The target, a DUF2087 domain-containing protein from Gemella: MEEIKVKYFKEGKLMTIPKKEKNKISVLQLVLQMLKEKSLEFTEKELNEAIKEIYPDYSLIRRYLVDYKFLERDNYGKMYKIVGEKDE

The starting antibody Fv: VH: QVQLVQSGAEVKKPGSSVKVSCKASGGFSASDAIHWVRQAPGQGLEWMGIIRPFIGRTYYNQRFKGRVTITADESTSTAYMELSSLRSEDTAVYYCAREKLGETLKGALDVWGQGTLVTVSS VL: DIVMTQTPLSLSVTPGQPASISCRSSQSLVYTDGKSLLHWYLQKPGQSPQLLIYEASNRASGVPDRFSGSGSGTDFTLKISRVEAEDVGVYYCMQGLHMPYTFGQGTKLEIK

Predicted complex (target, then binder):
Amino acid sequence: MEEIKVKYFKEGKLMTIPKKEKNKISVLQLVLQMLKEKSLEFTEKELNEAIKEIYPDYSLIRRYLVDYKFLERDNYGKMYKIVGEKDE
Amino acid sequence: QVQLVQSGAEVKKPGSSVKVSCKASGGFSASDAIHWVRQAPGQGLEWMGIIRPFIGRTYYNQRFKGRVTITADESTSTAYMELSSLRSEDTAVYYCAREKLGETLKGALDVWGQGTLVTVSS
Amino acid sequence: DIVMTQTPLSLSVTPGQPASISCRSSQSLVYTDGKSLLHWYLQKPGQSPQLLIYEASNRASGVPDRFSGSGSGTDFTLKISRVEAEDVGVYYCMQGLHMPYTFGQGTKLEIK
Repeated sequence: MEEIKVKYFKEGKLMTIPKKEKNKISVLQLVLQMLKEKSLEFTEKELNEAIKEIYPDYSLIRRYLVDYKFLERDNYGKMYKIVGEKDE
Repeated sequence: QVQLVQSGAEVKKPGSSVKVSCKASGGFSASDAIHWVRQAPGQGLEWMGIIRPFIGRTYYNQRFKGRVTITADESTSTAYMELSSLRSEDTAVYYCAREKLGETLKGALDVWGQGTLVTVSS
Repeated sequence: DIVMTQTPLSLSVTPGQPASISCRSSQSLVYTDGKSLLHWYLQKPGQSPQLLIYEASNRASGVPDRFSGSGSGTDFTLKISRVEAEDVGVYYCMQGLHMPYTFGQGTKLEIK
């Protein structure tokens, strides 16, 4: 996580999305941790605004967070929730 | 191409626990999710839970009410499902299955283990 | 939980004839990209399930083109244009949209 943070983030902003899937997933996990500091649930508007503070293409990051099962969207498309718990 | 190889059949007494292993012969990729699905004799398929071995995140079907624990060991490329407080109705074949997370095949279980029969009898 | 309902639960088909299996979900299965996350599996006698159709209409690798899937939202159909002896087994639909993932009851296909 420290290597990923140093390589891909500057001053709390994501500079680029890694092409290697392993690094992309690690970056998305960091983004999730930053989002968890704000809430465990978001409307789409709230989520977009929170992601904008990190990366300009918020819709791409939002799609990745759902595709890689960090978030789950409800069946009305109104709320996004953090999925699961980290196993220790 | 990943293959999932599971541990052998087990006979257990009520009240005990079972731990079934699932080894990914080609290793886990960072996008692999391992699911556990069971099938009672002559019955349908029941989803038990998921682990993402790379990041260690889990989610469980509430029907098992904390009796299931899913873990993974990245160094051996092996996932485990432990079911505690066994009852006779837990007699089933237990499958592990892979979902490749990402842009395609979303939610699909594209690779399955051979299954592990767990028999719970007094 | 999303309830998946299959009909019929049992089919007996003469070789070479078509077969059709229906699957209905209690909620829409449409994902954020517009695709329906409905998947079909075949469990042949004595075997593990195998992925047959993913995302409602896409054949998995190695699946013959006599198998086709259709539908979106809540209503889905699996068709076999000409049933062969190797198609015997139990067919399951599954939704992969919301955890817990849920399966239909299964449809047993037999040859007359």

The Fv covers target helices bearing E21, K22, I25 and R63 to Y68, the stretch from K69 to N75, and a tail running from V83. Antibody residues are marked VH or VL and numbered sequentially along each chain; unmarked residues are the target's. All structures and binding effects here are computed, and none has been measured. Each candidate is made from and compared with the working design, the best so far.

VH S31 lies against E21 and hydrogen-bonds to it. What does VH S31G do? It comes out far behind in the prediction and is dropped. The candidate cannot be placed reliably on the target, so losing the hydroxyl or loosening the loop are only possible explanations.

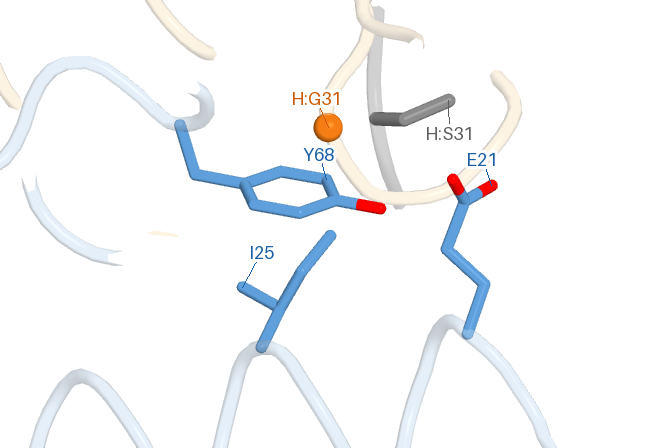
VH S31G, overlaid on the earlier pose near E21, I25 and Y68, with the old side chain gray, the new orange and target residues blue. Each close-up shows one of several predicted models, with close polar atoms joined by dashes; the description keeps to bonds found in a majority of the models.

How does VH R57Q + E99I fare, given that VH R57 touches F70, E85 and K86 and hydrogen-bonds to the V83 and G84 backbone, while VH E99 forms a salt bridge with K69? It scores far below the working design, with no dependable pose. Losing either set of polar contacts could be responsible.

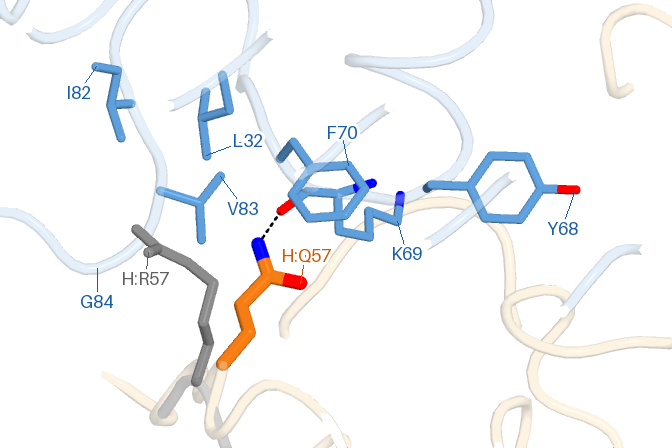
VH R57Q with target L32, Y68, K69, F70, I82, V83 and G84.

VH L101 rests against Y68 and K69. What follows from VH L101W? The modelled interaction gets much weaker, and the binding geometry becomes uncertain. The indole may be too bulky for the space leucine occupies.

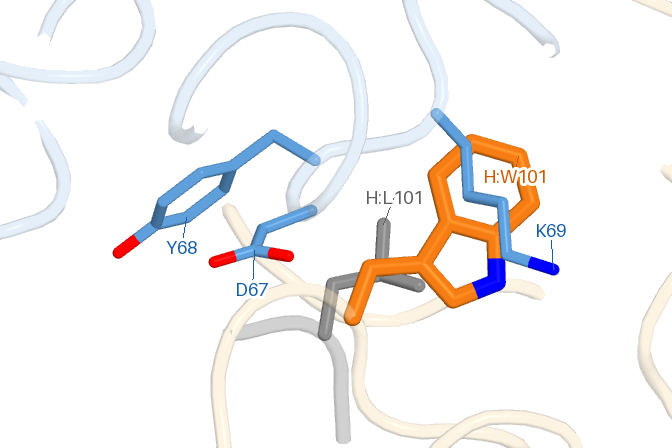
VH L101W beside D67, Y68 and K69.

VH Y59 touches G84, and VH K100 pairs with E21. What is the effect of VH Y59R + K100R? The candidate underperforms in silico. VH R59 gains a salt bridge to E72, but VH R100 finds no stable partner. The hydrogen bonds from VH S31 to E21 and VH T58 to E85 disappear, as does VH R52's contact with F70. These losses probably outweigh the new bridge.

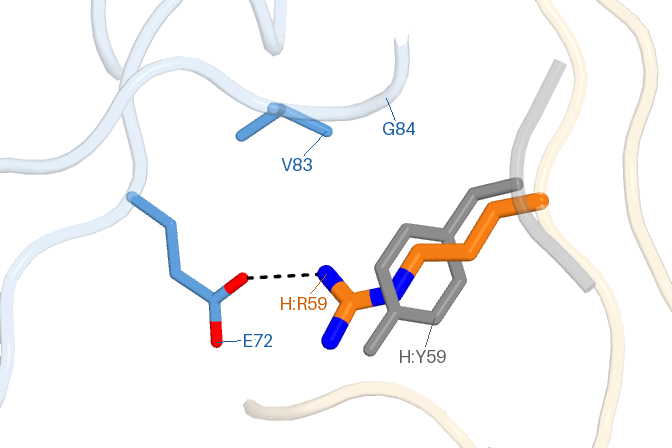
VH Y59R near E72, V83 and G84.

What about VH K106Y + VL Y31M, where VH K106 leans on D67, and VL Y31 touches V66 and hydrogen-bonds to D67's side chain and backbone? The pair is expected to hurt badly, and the start remains the working design. No trustworthy pose emerges. Disruption around D67 is plausible, but neither substitution can be singled out.

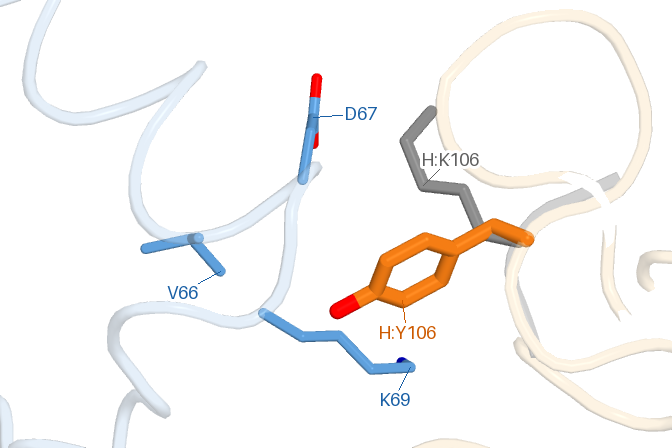
VH K106Y, overlaid on the earlier pose, with V66, D67 and K69.

VH S31 bonds to E21, while VH R52 bonds to the Y68 backbone and touches F70. What happens with VH S31G + R52Q? It comes out ahead in the prediction and becomes the working design. VH G31 reaches E21 through its backbone, and VH Q52 only grazes I25 and Y68. VH R57 loses its bond to G84 but no longer sits close to the like-charged K36, so reduced repulsion may contribute. Since VH S31G alone scores far below the start, VH R52Q makes the difference alongside that glycine, although it is untested by itself.

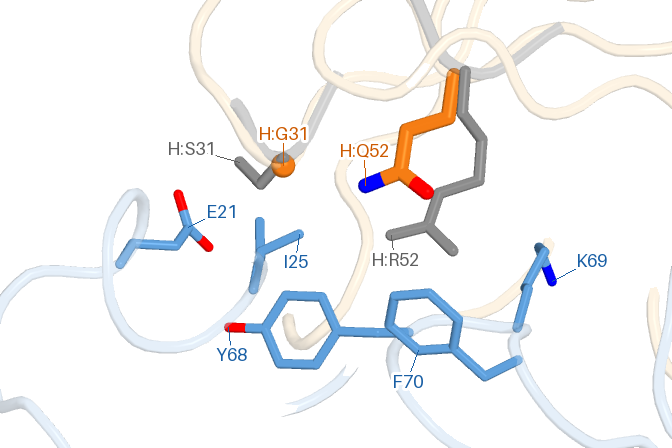
VH S31G + R52Q with E21, I25, Y68, K69 and F70.

VH F54 lies on K22 and I25; VL H98 contacts E72, D74 and N75, hydrogen-bonding to the last. Where does VH F54H + VL H98R land? It scores below the working design. VH H54 keeps its neighbours and adds hydrogen bonds to S26 and the K22 backbone. VL R98 stays on E72 and bonds to the R73 backbone but leaves D74 and N75. The new bonds may not repay the cost of taking polar groups out of water.

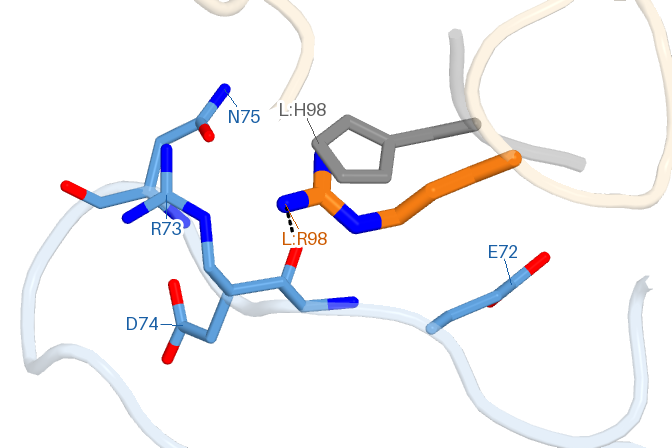
VL H98R alongside E72, R73, D74 and N75.

VH T104 has no lasting contact with the target. Does VH T104D matter? The prediction is essentially unchanged, and the substitution is not kept. The aspartate also finds no partner, which likely explains this, although VL H98 slips off E72.

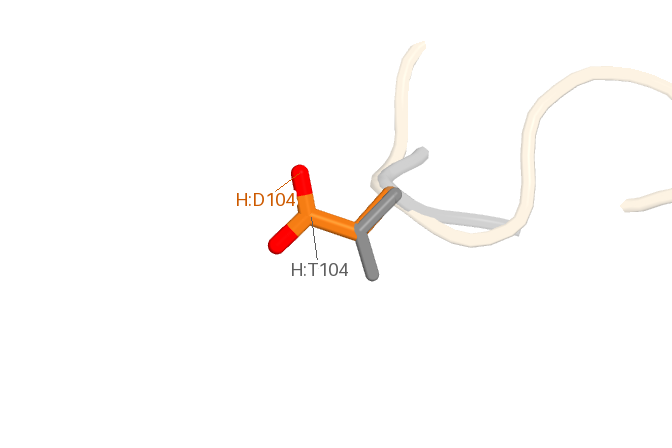
VH T104D, with no target residue near enough to draw.

What does VH L101N do where the leucine meets Y68 and K69? The modelled interaction gets weaker. The asparagine bonds to E21 instead, and VH E103 gains a salt bridge to K24 and contact with Y64. With tryptophan and asparagine both behind, this position seems to suit a medium-sized nonpolar side chain against the tyrosine ring and the lysine's carbon chain.

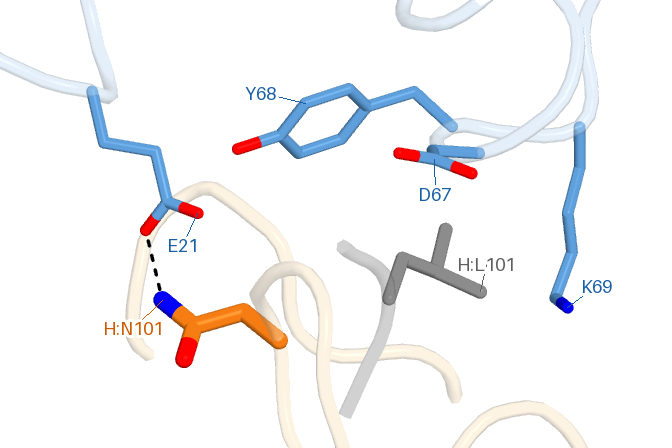
VH L101N among E21, D67, Y68 and K69.

VL T32 touches only R73, and VL H98 sits against E72, D74 and N75. How does VL T32L + H98L compare? It outperforms the working design in silico, and both substitutions carry forward. VL L32 spreads across R63, V66, R73 and Y80. VL L98 keeps E72 and D74 but gives up N75, which now meets VL S28 and the VL V30 backbone. Broader nonpolar packing is a likely reason, though the credit cannot be divided between the leucines.

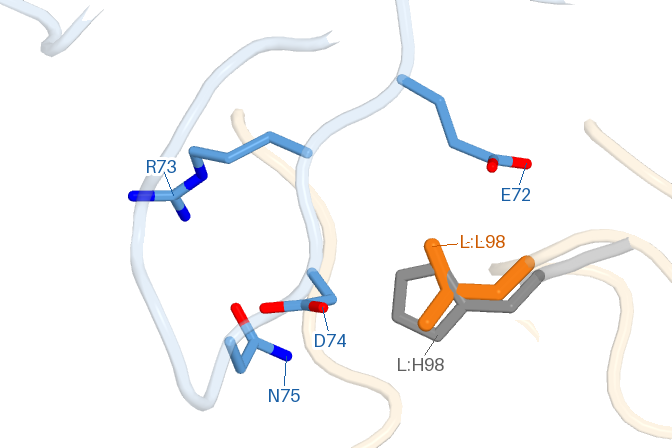
VL H98L with E72, R73, D74 and N75.

VH I55 contacts I25, Q29 and F70, while VL L32 covers R63, V66, R73 and Y80. What comes of VH I55N + VL L32I? The candidate scores about level and is set aside. VH N55 merely brushes the same neighbours, VL I32 keeps all but Y80, and VL Q27 settles against Y76. Either the lost packing matters little or the changes offset each other.

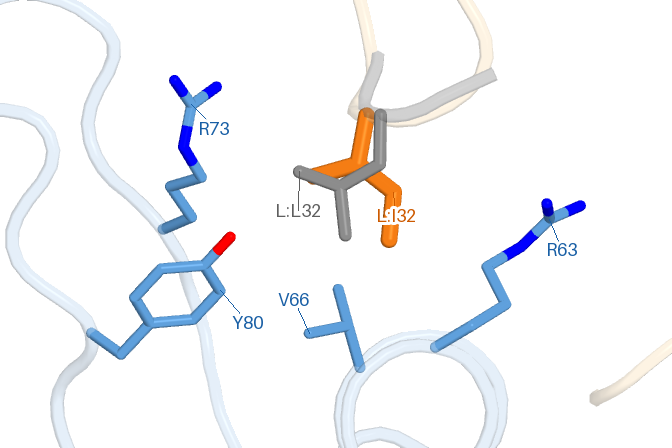
VL L32I against R63, V66, R73 and Y80.

What results from VH E103L + VL Q27Y, when VH E103 only skims D67 and VL Q27 hardly reaches D74, N75 and Y76? The prediction is about even, so the working design stands. VH L103 makes no persistent contact, whereas VL Y27 lies on N75 and Y76 and hydrogen-bonds to D74 and the N75 backbone. The contacts do not explain the absence of a gain.

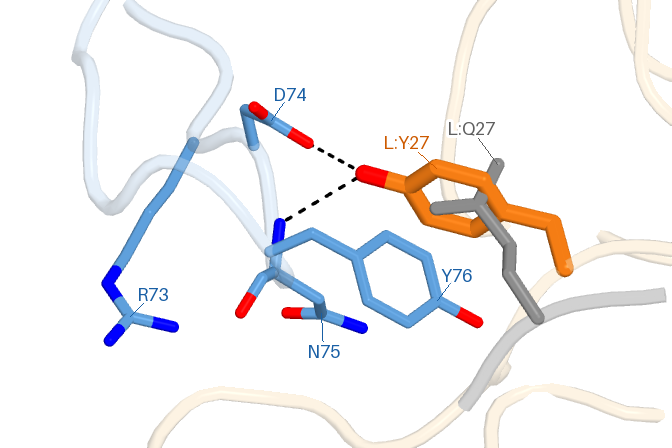
VL Q27Y near R73, D74, N75 and Y76.

VL Y31 still touches V66 and hydrogen-bonds to D67. What does VL Y31N change? The modelled interaction stays about as strong, and tyrosine is retained. The asparagine scarcely meets either residue, and the salt bridge from VH E99 to K69 is lost. New contacts elsewhere may compensate: VH G56 bonds to the D87 backbone, and VH R57 bonds to the Y68 backbone and touches E85.

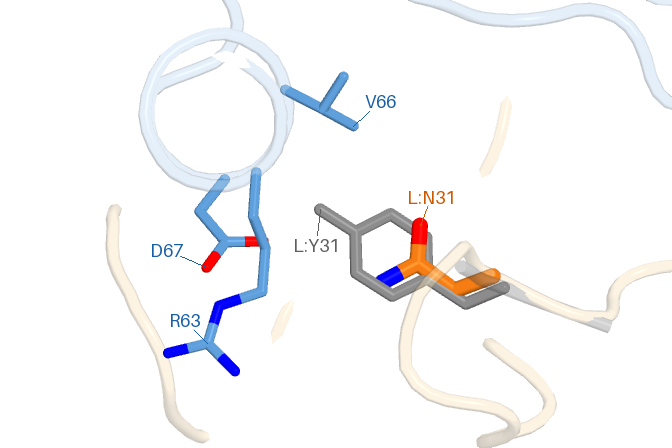
VL Y31N beside R63, V66 and D67.

VL L32 spans R63, V66, R73 and Y80, and VL L98 rests on E72 and D74. How does VL L32S + L98H do? It comes out behind in the prediction. The serine keeps only a faint contact with R73. The histidine regains its bond to N75, while VL S28 and VL V30 lose theirs. This supports the value of the leucine pair, again without separating its members.

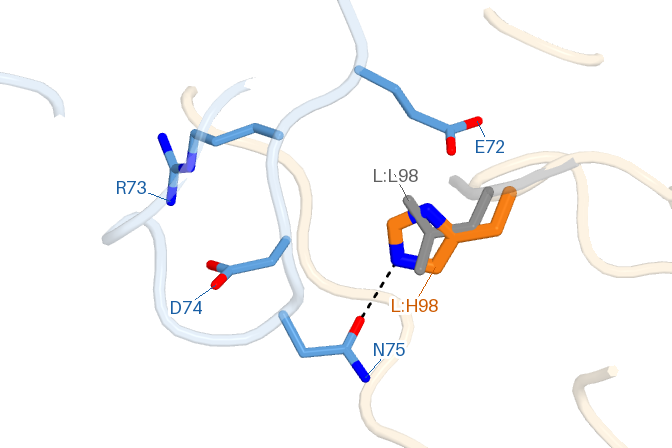
VL L98H with E72, R73, D74 and N75.

VH T58 makes only glancing contact with G84. What is expected of VH T58Y? It is expected to help, and it joins the working design. The tyrosine lies along E85, K86 and D87, with a backbone-to-backbone hydrogen bond to E85 and a hydrogen bond to D87. Nearby, the VH I55 backbone bonds to K86, and VH R57 recovers its bond to G84. The ring probably gives the target's tail a surface to settle on, aligning it with the antibody loop.

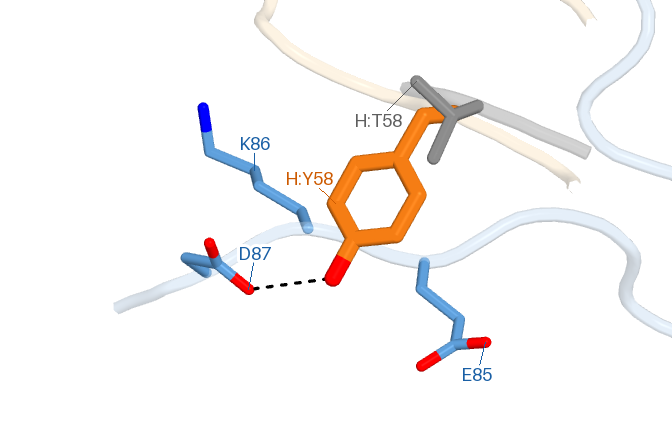
VH T58Y along E85, K86 and D87.

The best design overall carries VH S31G + R52Q + T58Y and VL T32L + H98L, and it scores far above the start, with a confidently predicted interface.

Its sequences: VH: QVQLVQSGAEVKKPGSSVKVSCKASGGFSAGDAIHWVRQAPGQGLEWMGIIQPFIGRYYYNQRFKGRVTITADESTSTAYMELSSLRSEDTAVYYCAREKLGETLKGALDVWGQGTLVTVSS VL: DIVMTQTPLSLSVTPGQPASISCRSSQSLVYLDGKSLLHWYLQKPGQSPQLLIYEASNRASGVPDRFSGSGSGTDFTLKISRVEAEDVGVYYCMQGLLMPYTFGQGTKLEIK

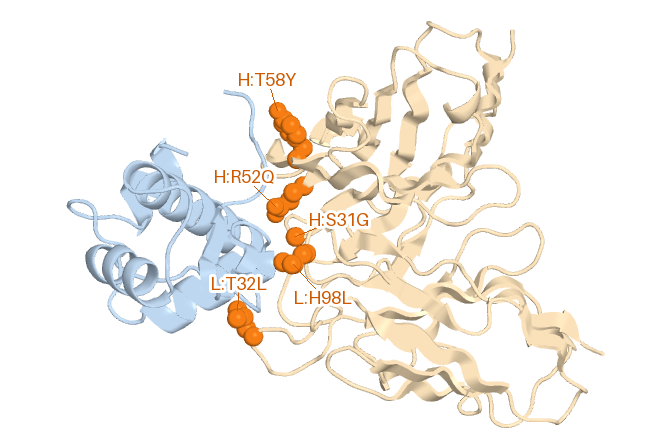
The whole final complex, with the target pale blue, the antibody pale orange and side chains that differ from the start as orange spheres.

Against this target, the predictions favor broad packing backed by backbone hydrogen bonds. The clearest preferences are tyrosine at VH 58, along the E85 to D87 tail, and a medium-sized nonpolar leucine at VH 101, on Y68 and K69. They also favor aliphatic side chains together at VL 32 and VL 98, on either side of the E72 and R73 strand, and neutral glutamine at VH 52 paired with glycine at VH 31. VH F54 on K22 and I25, VH R57 on F70 and the tail, VH E99 at K69 and VL Y31 at D67 complete the modelled interface, although the first three are never changed alone and the last tolerates asparagine.

The predictions argue against a bulky or small polar residue at VH 101, glycine at VH 31 while VH R52 remains, and replacing both VH R57 and VH E99, or both VH K106 and VL Y31. They also disfavor giving up existing packing for a new hydrogen bond or salt bridge.